# Substitutions in a minibinder against a CHRD domain-containing protein

The target is a CHRD domain-containing protein from Streptomycetaceae.

Target sequence: MSRLALTPSVQPKTGTTAPLNLTAQLTAGALSGNTGVSFTNTGREVLYIQSGATATIASVQIGTTIEGQAVGPIALNLHSSAVDVIGPFPTDENQANGQIYVDFTTPANVTGVALVQNGGVF

Starting binder sequence: SIYERIRRRVYRFLSQFLRQLYGVADDDDDDAAVAAALARMRMRMRLKRAGGRRYILVEVEIAGFRFYFPFFLQ

Predicted complex (target, then binder):
């Protein structure tokens, strides 16, 4: 079990080019044997997940506790042959190190990931 | 209500996302393509649990994208 550390990109603001950057990032975003991803969360990050012919579950791990008890993960059903978008993430979901962890039940079904940082406040 | 506040936050985020996706200026609030996409979106809100913590999961299908927005309740 290991997590691919993601570095966000800033989506360019042009009238003609925004979708092409996301496609290239997903194509280059193989998990490479990792079972999940991690990234620093400032509240402005959005995670794109591309699935192959069979989808899996993305589990967003919660880093906080409620009255000393662990909070279970947020389980999200991904969709086959599609791109799913998760986020933005509230920072109170962060691990103690300021990261968000997302793990996949069947990592082989994920064909690409991309992390994009938006300038807006959510 | 909490559902109204969530809807406004999701709408604001999606409007900004669509403007970035279509290359529309940040201050152009009346772009027809953005307005058309927002008018056609499908939104579903469901109450869920992550262990002992409740959250509202907002699922949105818009412009060929599917979004998940978790909002924790306290």
């Amino acid at each position: 079990m290991s997590r691919l550390a993601l570095t966000p990109s800033v989506q360019p603001k042009t009238g003609t080019t925004a979708p092409l950057n996301l496609t290239a990032q997903l194509t280059a975003g193989a998990l490479s044997g990792n079972t999940g991803v991690s990234f620093t969360n400032t509240g402005r990050e959005v995670l794109y997940i591309q699935s192959g012919a069979t989808a899996t579950i993305a589990s967003v791990q919660i880093g906080t506790t409620i009255e000393g008890q662990a909070v279970g993960p947020i389980a999200l059903n991904l969709h086959s042959s599609a791109v799913d978008v998760i986020g933005p993430f509230p920072t109170d979901e962060n691990q103690a190190n300021g990261q968000i962890y997302v793990d996949f039940t069947t990592p082989a079904n994920v064909t690409g990931v991309a992390l994009v940082q938006n300038g807006g406040v959510f | 209500s909490i559902y109204e506040r969530i809807r406004r936050r999701v709408y604001r985020f999606l409007s900004q996302f669509l403007r970035q996706l279509y290359g529309v200026a940040d201050d152009d609030d009346d772009d027809a393509a953005v307005a058309a996409a927002l008018a056609r979106m499908r939104m579903r809100m469901r109450l869920k649990r992550a262990g002992g913590r409740r959250y509202i999961l907002v699922e949105v299908e818009i412009a060929g994208f599917r979004f998940y927005f978790p909002f924790f309740l306290q």

All structures and effects described here are computed predictions, untested by experiment.

## Trial 1: Asp26Glu/Pro70Lys

Asp26Glu/Pro70Lys makes the modelled interaction much weaker than that of the starting design, which is retained. Originally, the binder's loop residue Asp26 grazes target Lys13, and Pro70, in its third strand, rests on target Ile74. The variant cannot be placed reliably, so its contacts offer no explanation.

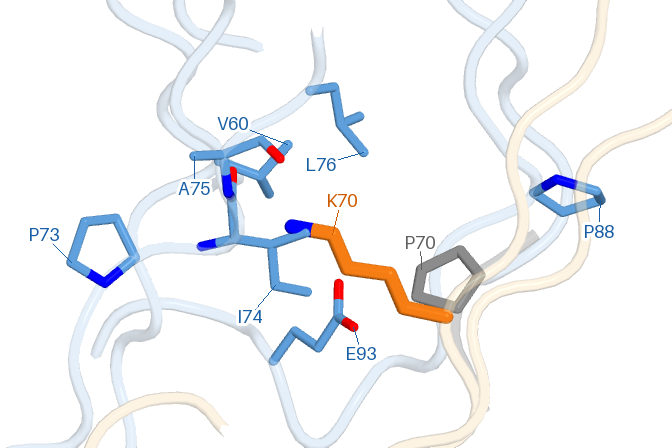
Pro70Lys overlaid on the earlier pose near target Ile74, Pro88 and Glu93, with the old side chain gray, the new one orange and target residues blue. In every panel, a dashed line is a polar contact in that particular model; the text follows the consensus of the predictions, so the two can differ.

## Trial 2: Asp26Glu/Ala50Val

With Asp26Glu/Ala50Val, the modelled interaction gets stronger, and both substitutions are carried forward. Binder Glu26 now lies against target Lys13. In the binder's first strand, Val50 packs against target Val71 and Gly72, which alanine only brushes, although binder Pro70 loses its packing with target Ile74. Both larger side chains plausibly close small gaps, but their contributions cannot be separated.

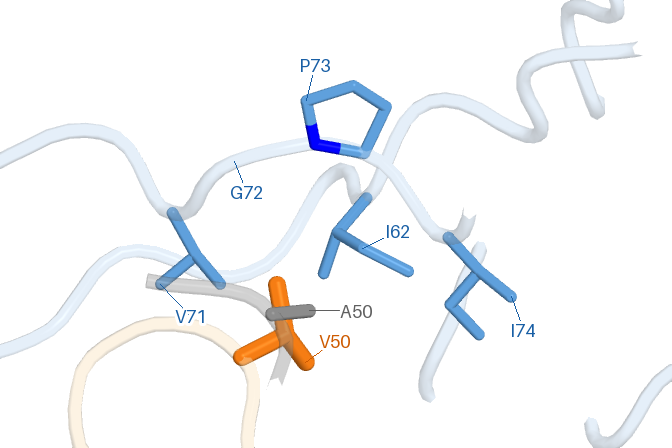
Ala50Val beside target Val71, Gly72, Pro73 and Ile74.

## Trial 3: Gln20Lys/Arg66Lys

Gln20Lys/Arg66Lys greatly weakens the modelled interaction relative to the best design so far and is dropped. Beforehand, Gln20 in the binder's first helix hydrogen-bonds to target Gln11 and the Pro12 backbone, while binder Arg66 hydrogen-bonds to target His79. Lysine may fail to reproduce the bonding geometry of an amide or guanidinium group, though no dependable pose is available to check this.

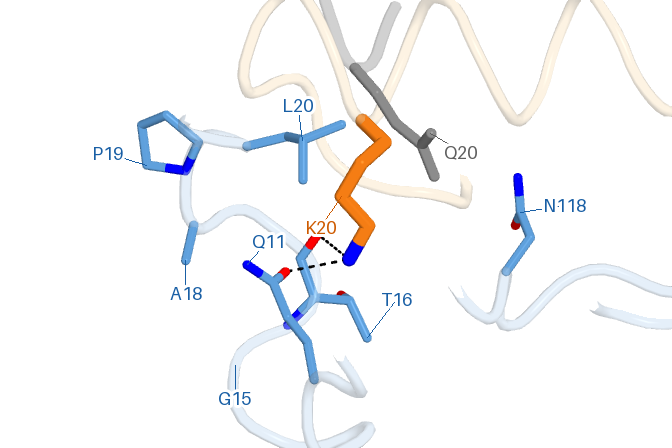
Gln20Lys near target Gln11, Gly15 and Leu20.

## Trial 4: Phe67Tyr/Tyr68His

After Phe67Tyr/Tyr68His, the modelled interaction is weaker, and neither change is kept. In the binder's third strand, Phe67 covers target Val85. Binder Tyr68 lies on target Leu76, hydrogen-bonds to the Asn77 backbone and pairs its main chain with Val85 and Gly87. The variant's placement is uncertain, but more polar rings may suit these aliphatic target side chains less well.

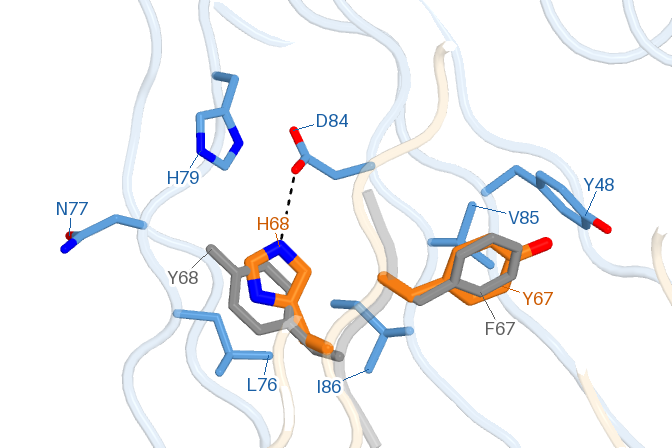
Phe67Tyr/Tyr68His with target Leu76, Asn77 and Val85.

## Trial 5: Phe13Leu/Tyr55Asp

Phe13Leu/Tyr55Asp gives a much weaker modelled interaction and is discarded. In the best design so far, Phe13 of the first helix nestles against target Val46, Pro88 and Phe122, and Tyr55 of the second strand covers target Ile74. The variant has no reliable pose. Removing both rings probably costs nonpolar contact, and aspartate would bring charge to a hydrophobic site.

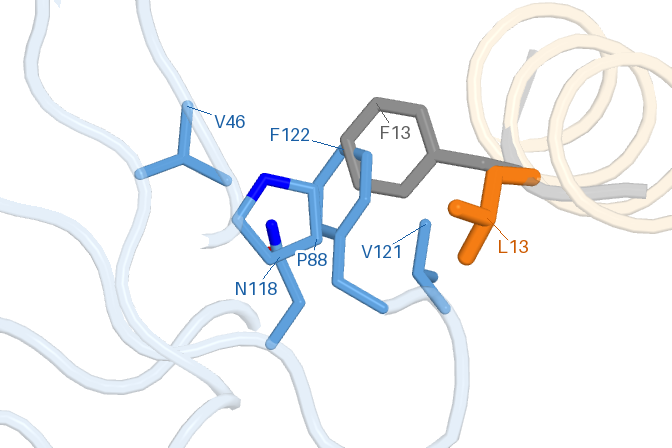
Phe13Leu among target Val46, Pro88 and Phe122.

## Trial 6: Phe13Met/Tyr55Phe

With Phe13Met/Tyr55Phe, the modelled interaction weakens sharply, so the pair is set aside. Phenylalanine preserves the ring that meets target Ile74, yet no convincing complex emerges. Flexible methionine may replace binder Phe13 poorly against target Pro88 and Phe122, although loss of the binder's Tyr55 hydroxyl could also matter.

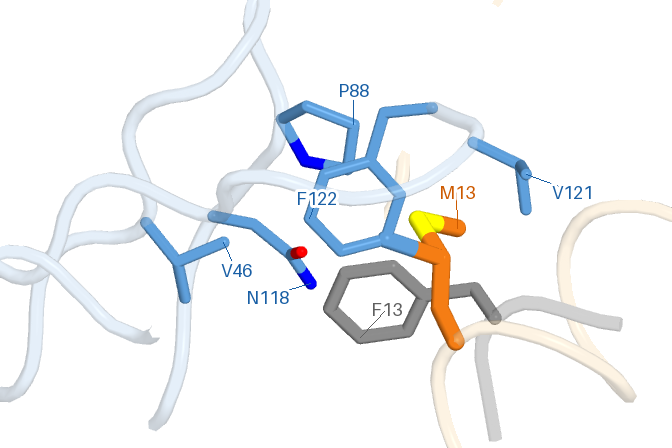
Phe13Met facing target Val46, Pro88 and Phe122.

## Trial 7: Phe13Leu/Arg19His

Phe13Leu/Arg19His leaves the modelled interaction far weaker and is not adopted. Binder Tyr55 is intact here, and the replaced helix residue Arg19 only skims target Gly15, but the pose is still unresolved. Suspicion therefore falls on the missing ring of binder Phe13, without its effect being isolated.

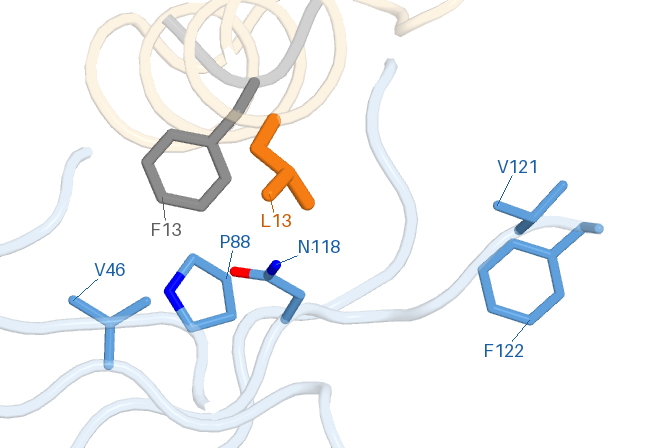
Phe13Leu with target Val46, Pro88, Val121 and Phe122.

## Trial 8: Phe13Met/Tyr55Glu

For Phe13Met/Tyr55Glu, the modelled interaction is again much weaker, and the best design so far stands. The binder gives up the rings that meet target Phe122 and Ile74 and cannot be positioned reliably. Every variant lacking binder Phe13 fares badly, consistent with a preference for a broad aromatic face there, although each carries a second substitution.

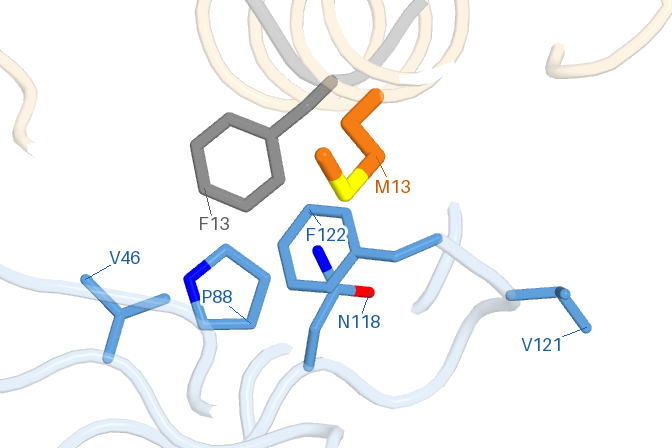
Phe13Met near target Val46, Pro88, Asn118 and Phe122.

## Trial 9: Gln16Met/Leu21Phe

Gln16Met/Leu21Phe weakens the modelled interaction and is left behind. Both binder helix positions are peripheral, with Gln16 just reaching target Lys13 and Leu21 just reaching target Pro19. Extra hydrophobic bulk yields only an uncertain pose, and these faint contacts do not explain the loss.

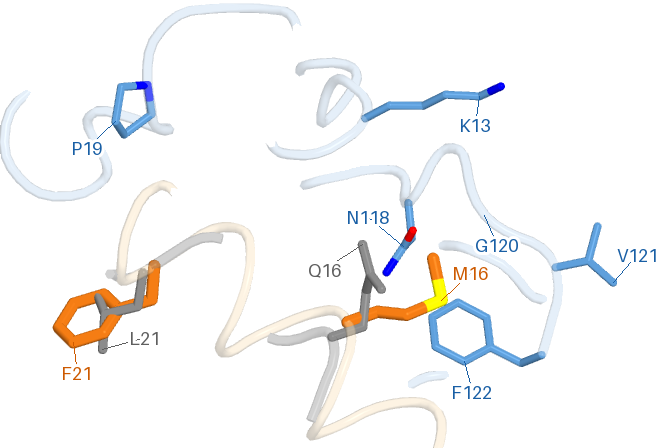
Gln16Met/Leu21Phe near target Lys13, Pro19 and Phe122.

## Trial 10: Gly52His/Pro70Lys

Gly52His/Pro70Lys makes the modelled interaction much stronger, giving a new best design so far. Binder loop residue His52 packs against target Ile66, which glycine hardly reaches. Binder Lys70 replaces proline's glancing contacts, running along target Ile74 and Pro90 to form a salt bridge with Glu93. Lysine seems well suited, offering a nonpolar stem and a charged tip. Binder Val50 also gains contact with target Ile74, while binder Phe72 exchanges that partner for target Asp92.

Neither substitution is isolated. Lys70 also appears in the much weaker variant of trial 1, so its effect may depend on other binder residues, such as Val50.

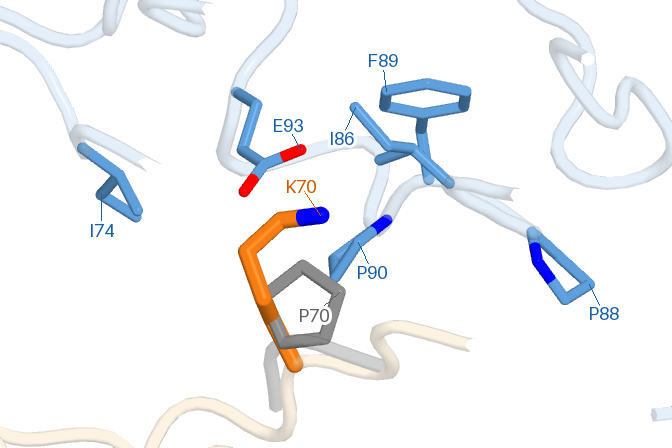
Pro70Lys alongside target Ile74, Pro90 and Glu93.

## Trial 11: Tyr11Arg/His52Gly

With Tyr11Arg/His52Gly, the modelled interaction grows stronger still, and both substitutions are kept. Binder helix position 11 makes no consistent target contact as either residue, and restoring Gly52 gives up most of the contact with target Ile66. The contacts do not account for the gain, but the result suggests that binder His52 is dispensable.

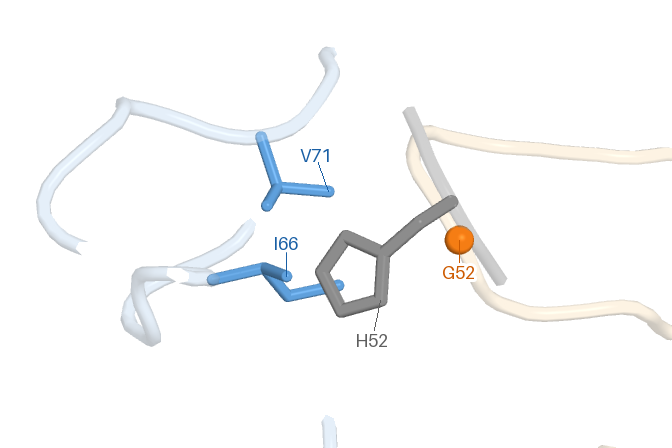
His52Gly near target Ile66 and Val71.

## Trial 12: Glu26Leu/Tyr55Asn

Glu26Leu/Tyr55Asn produces a far weaker modelled interaction and is rejected. In the best design so far, Glu26 leans on target Thr14 and Tyr55 on target Ile74. The variant lacks a trustworthy pose. Small, polar asparagine probably covers the isoleucine poorly, and removing the loop's charge may contribute.

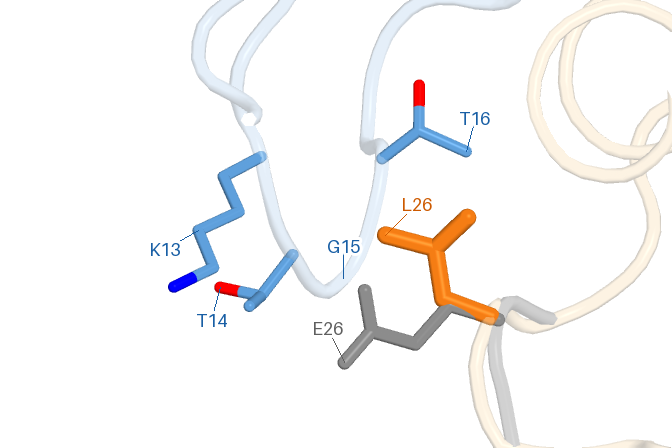
Glu26Leu overlaid on the earlier pose beside target Lys13, Thr14 and Gly15.

## Trial 13: Glu26Val/Phe67Met

Following Glu26Val/Phe67Met, the modelled interaction becomes much weaker, and neither substitution is retained. Binder residue 26 moves from target Thr14 to Gly15 and Thr17. Binder Met67 merely grazes target Val83, whereas phenylalanine sits on Val85, and binder Phe17 loses target Leu20. The new loop contacts apparently cannot offset the lost hydrophobic packing.

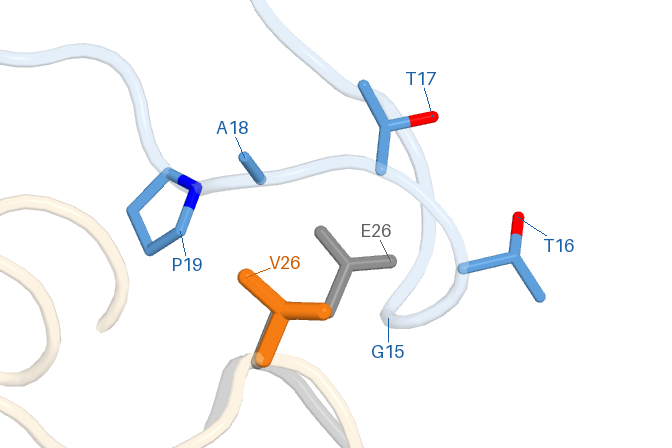
Glu26Val near target Gly15 and Thr17, with the old binder overlaid on the new pose.

## Trial 14: Arg9Ala/Phe72Leu

Arg9Ala/Phe72Leu sharply weakens the modelled interaction and is dropped. In the binder helix, Ala9 touches target Phe122 but lacks arginine's hydrogen bond to its backbone. In the third strand, Leu72 meets target Phe89 instead of Pro90, Asp92 and Glu93.

The binder also shifts: its Phe13 leaves target Val46 and Pro88 for Tyr48, its Phe17 loses target Leu20, and its Arg53 gains target Ile74 and a salt bridge to Glu93. One or both replaced residues may therefore help hold the binder's orientation.

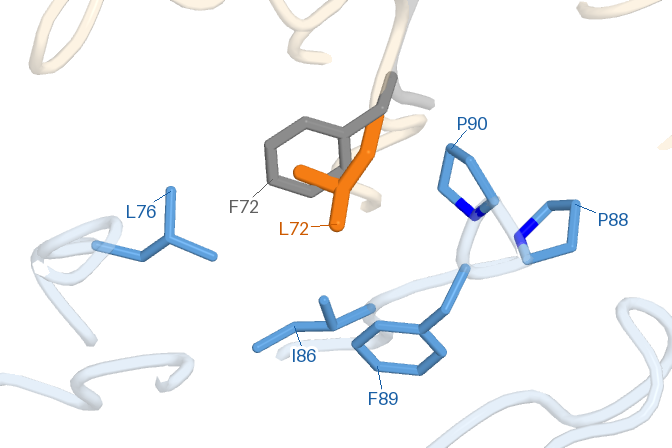
Phe72Leu near target Phe89 and Pro90, with the old binder overlaid on the new pose.

## Trial 15: Arg53Gln/Leu57Lys

With Arg53Gln/Leu57Lys, the modelled interaction is far weaker, leaving the best design so far unchanged. In the binder's second strand, Arg53 forms a salt bridge with target Asp92, and Leu57 contacts target Leu76. No reliable pose results. Removing the charge pair and placing a charge beside leucine are both plausible causes.

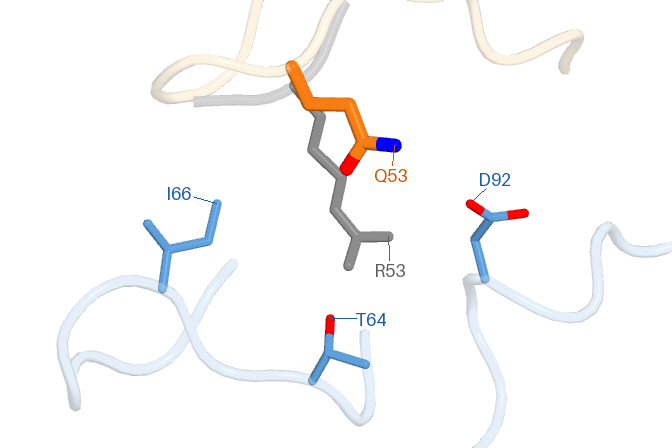
Arg53Gln overlaid on the earlier pose near target Thr64, Ile66 and Asp92.

## Trial 16: Val50Leu/Tyr68Gln

Val50Leu/Tyr68Gln greatly weakens the modelled interaction and is not kept. Beforehand, binder Val50 fits against target Val71 and Ile74, and binder Tyr68 engages target Leu76 and Asn77. The variant's position is uncertain. Leucine may fit the valine site poorly, while glutamine, like histidine in trial 4, may lack tyrosine's reach and nonpolar surface.

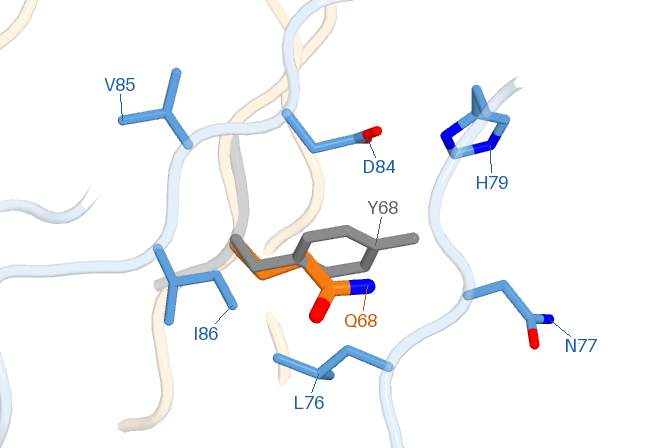
Tyr68Gln overlaid on the earlier pose near target Leu76, Asn77 and Val85.

## Tyr11Arg/Asp26Glu/Ala50Val/Pro70Lys

The best design overall comes from trial 11 and carries these four substitutions. Its modelled interaction is much stronger than that of the starting design, and its interface is predicted with confidence.

Final binder sequence: SIYERIRRRVRRFLSQFLRQLYGVAEDDDDDAAVAAALARMRMRMRLKRVGGRRYILVEVEIAGFRFYFKFFLQ

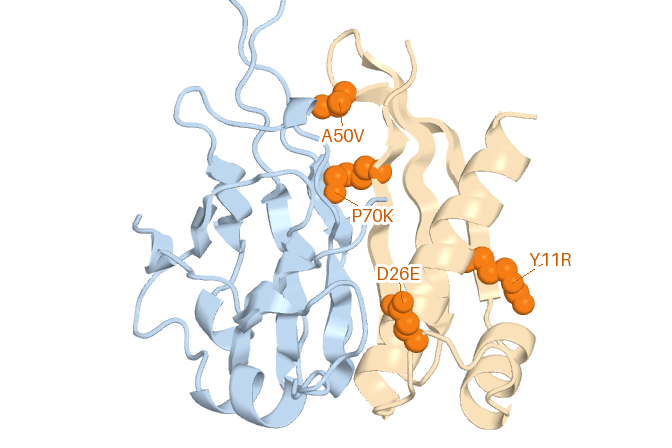
The whole final complex, with the target pale blue, the binder pale orange and side chains that differ from the start as orange spheres.

## What this target wants from a binder

The predictions favor a binder strand whose residues 66 and 68 pair with the backbone of target Val85 and Gly87, surrounded by large hydrophobic side chains. Binder Phe65 and Phe67 cover target Val85, binder Leu57 and Tyr68 cover target Leu76, and binder Tyr55 covers target Ile74. Binder Phe13 and Phe69 meet at target Pro88, while binder Phe17 and Phe72 rest on target Tyr48 and Pro90, respectively.

Around this core, the favored design has a compact valine at position 50, glutamate at 26, and positive side chains at 53 and 70 facing target Asp92 and Glu93. It also keeps Arg9, Gln20 and Arg66.

The predictions argue against replacing the aromatics at binder positions 13, 55, 67, 68 and 72, placing charge at 55 or 57, or assuming that similar side chains are interchangeable. Because substitutions come in pairs throughout, each single-position preference remains an inference.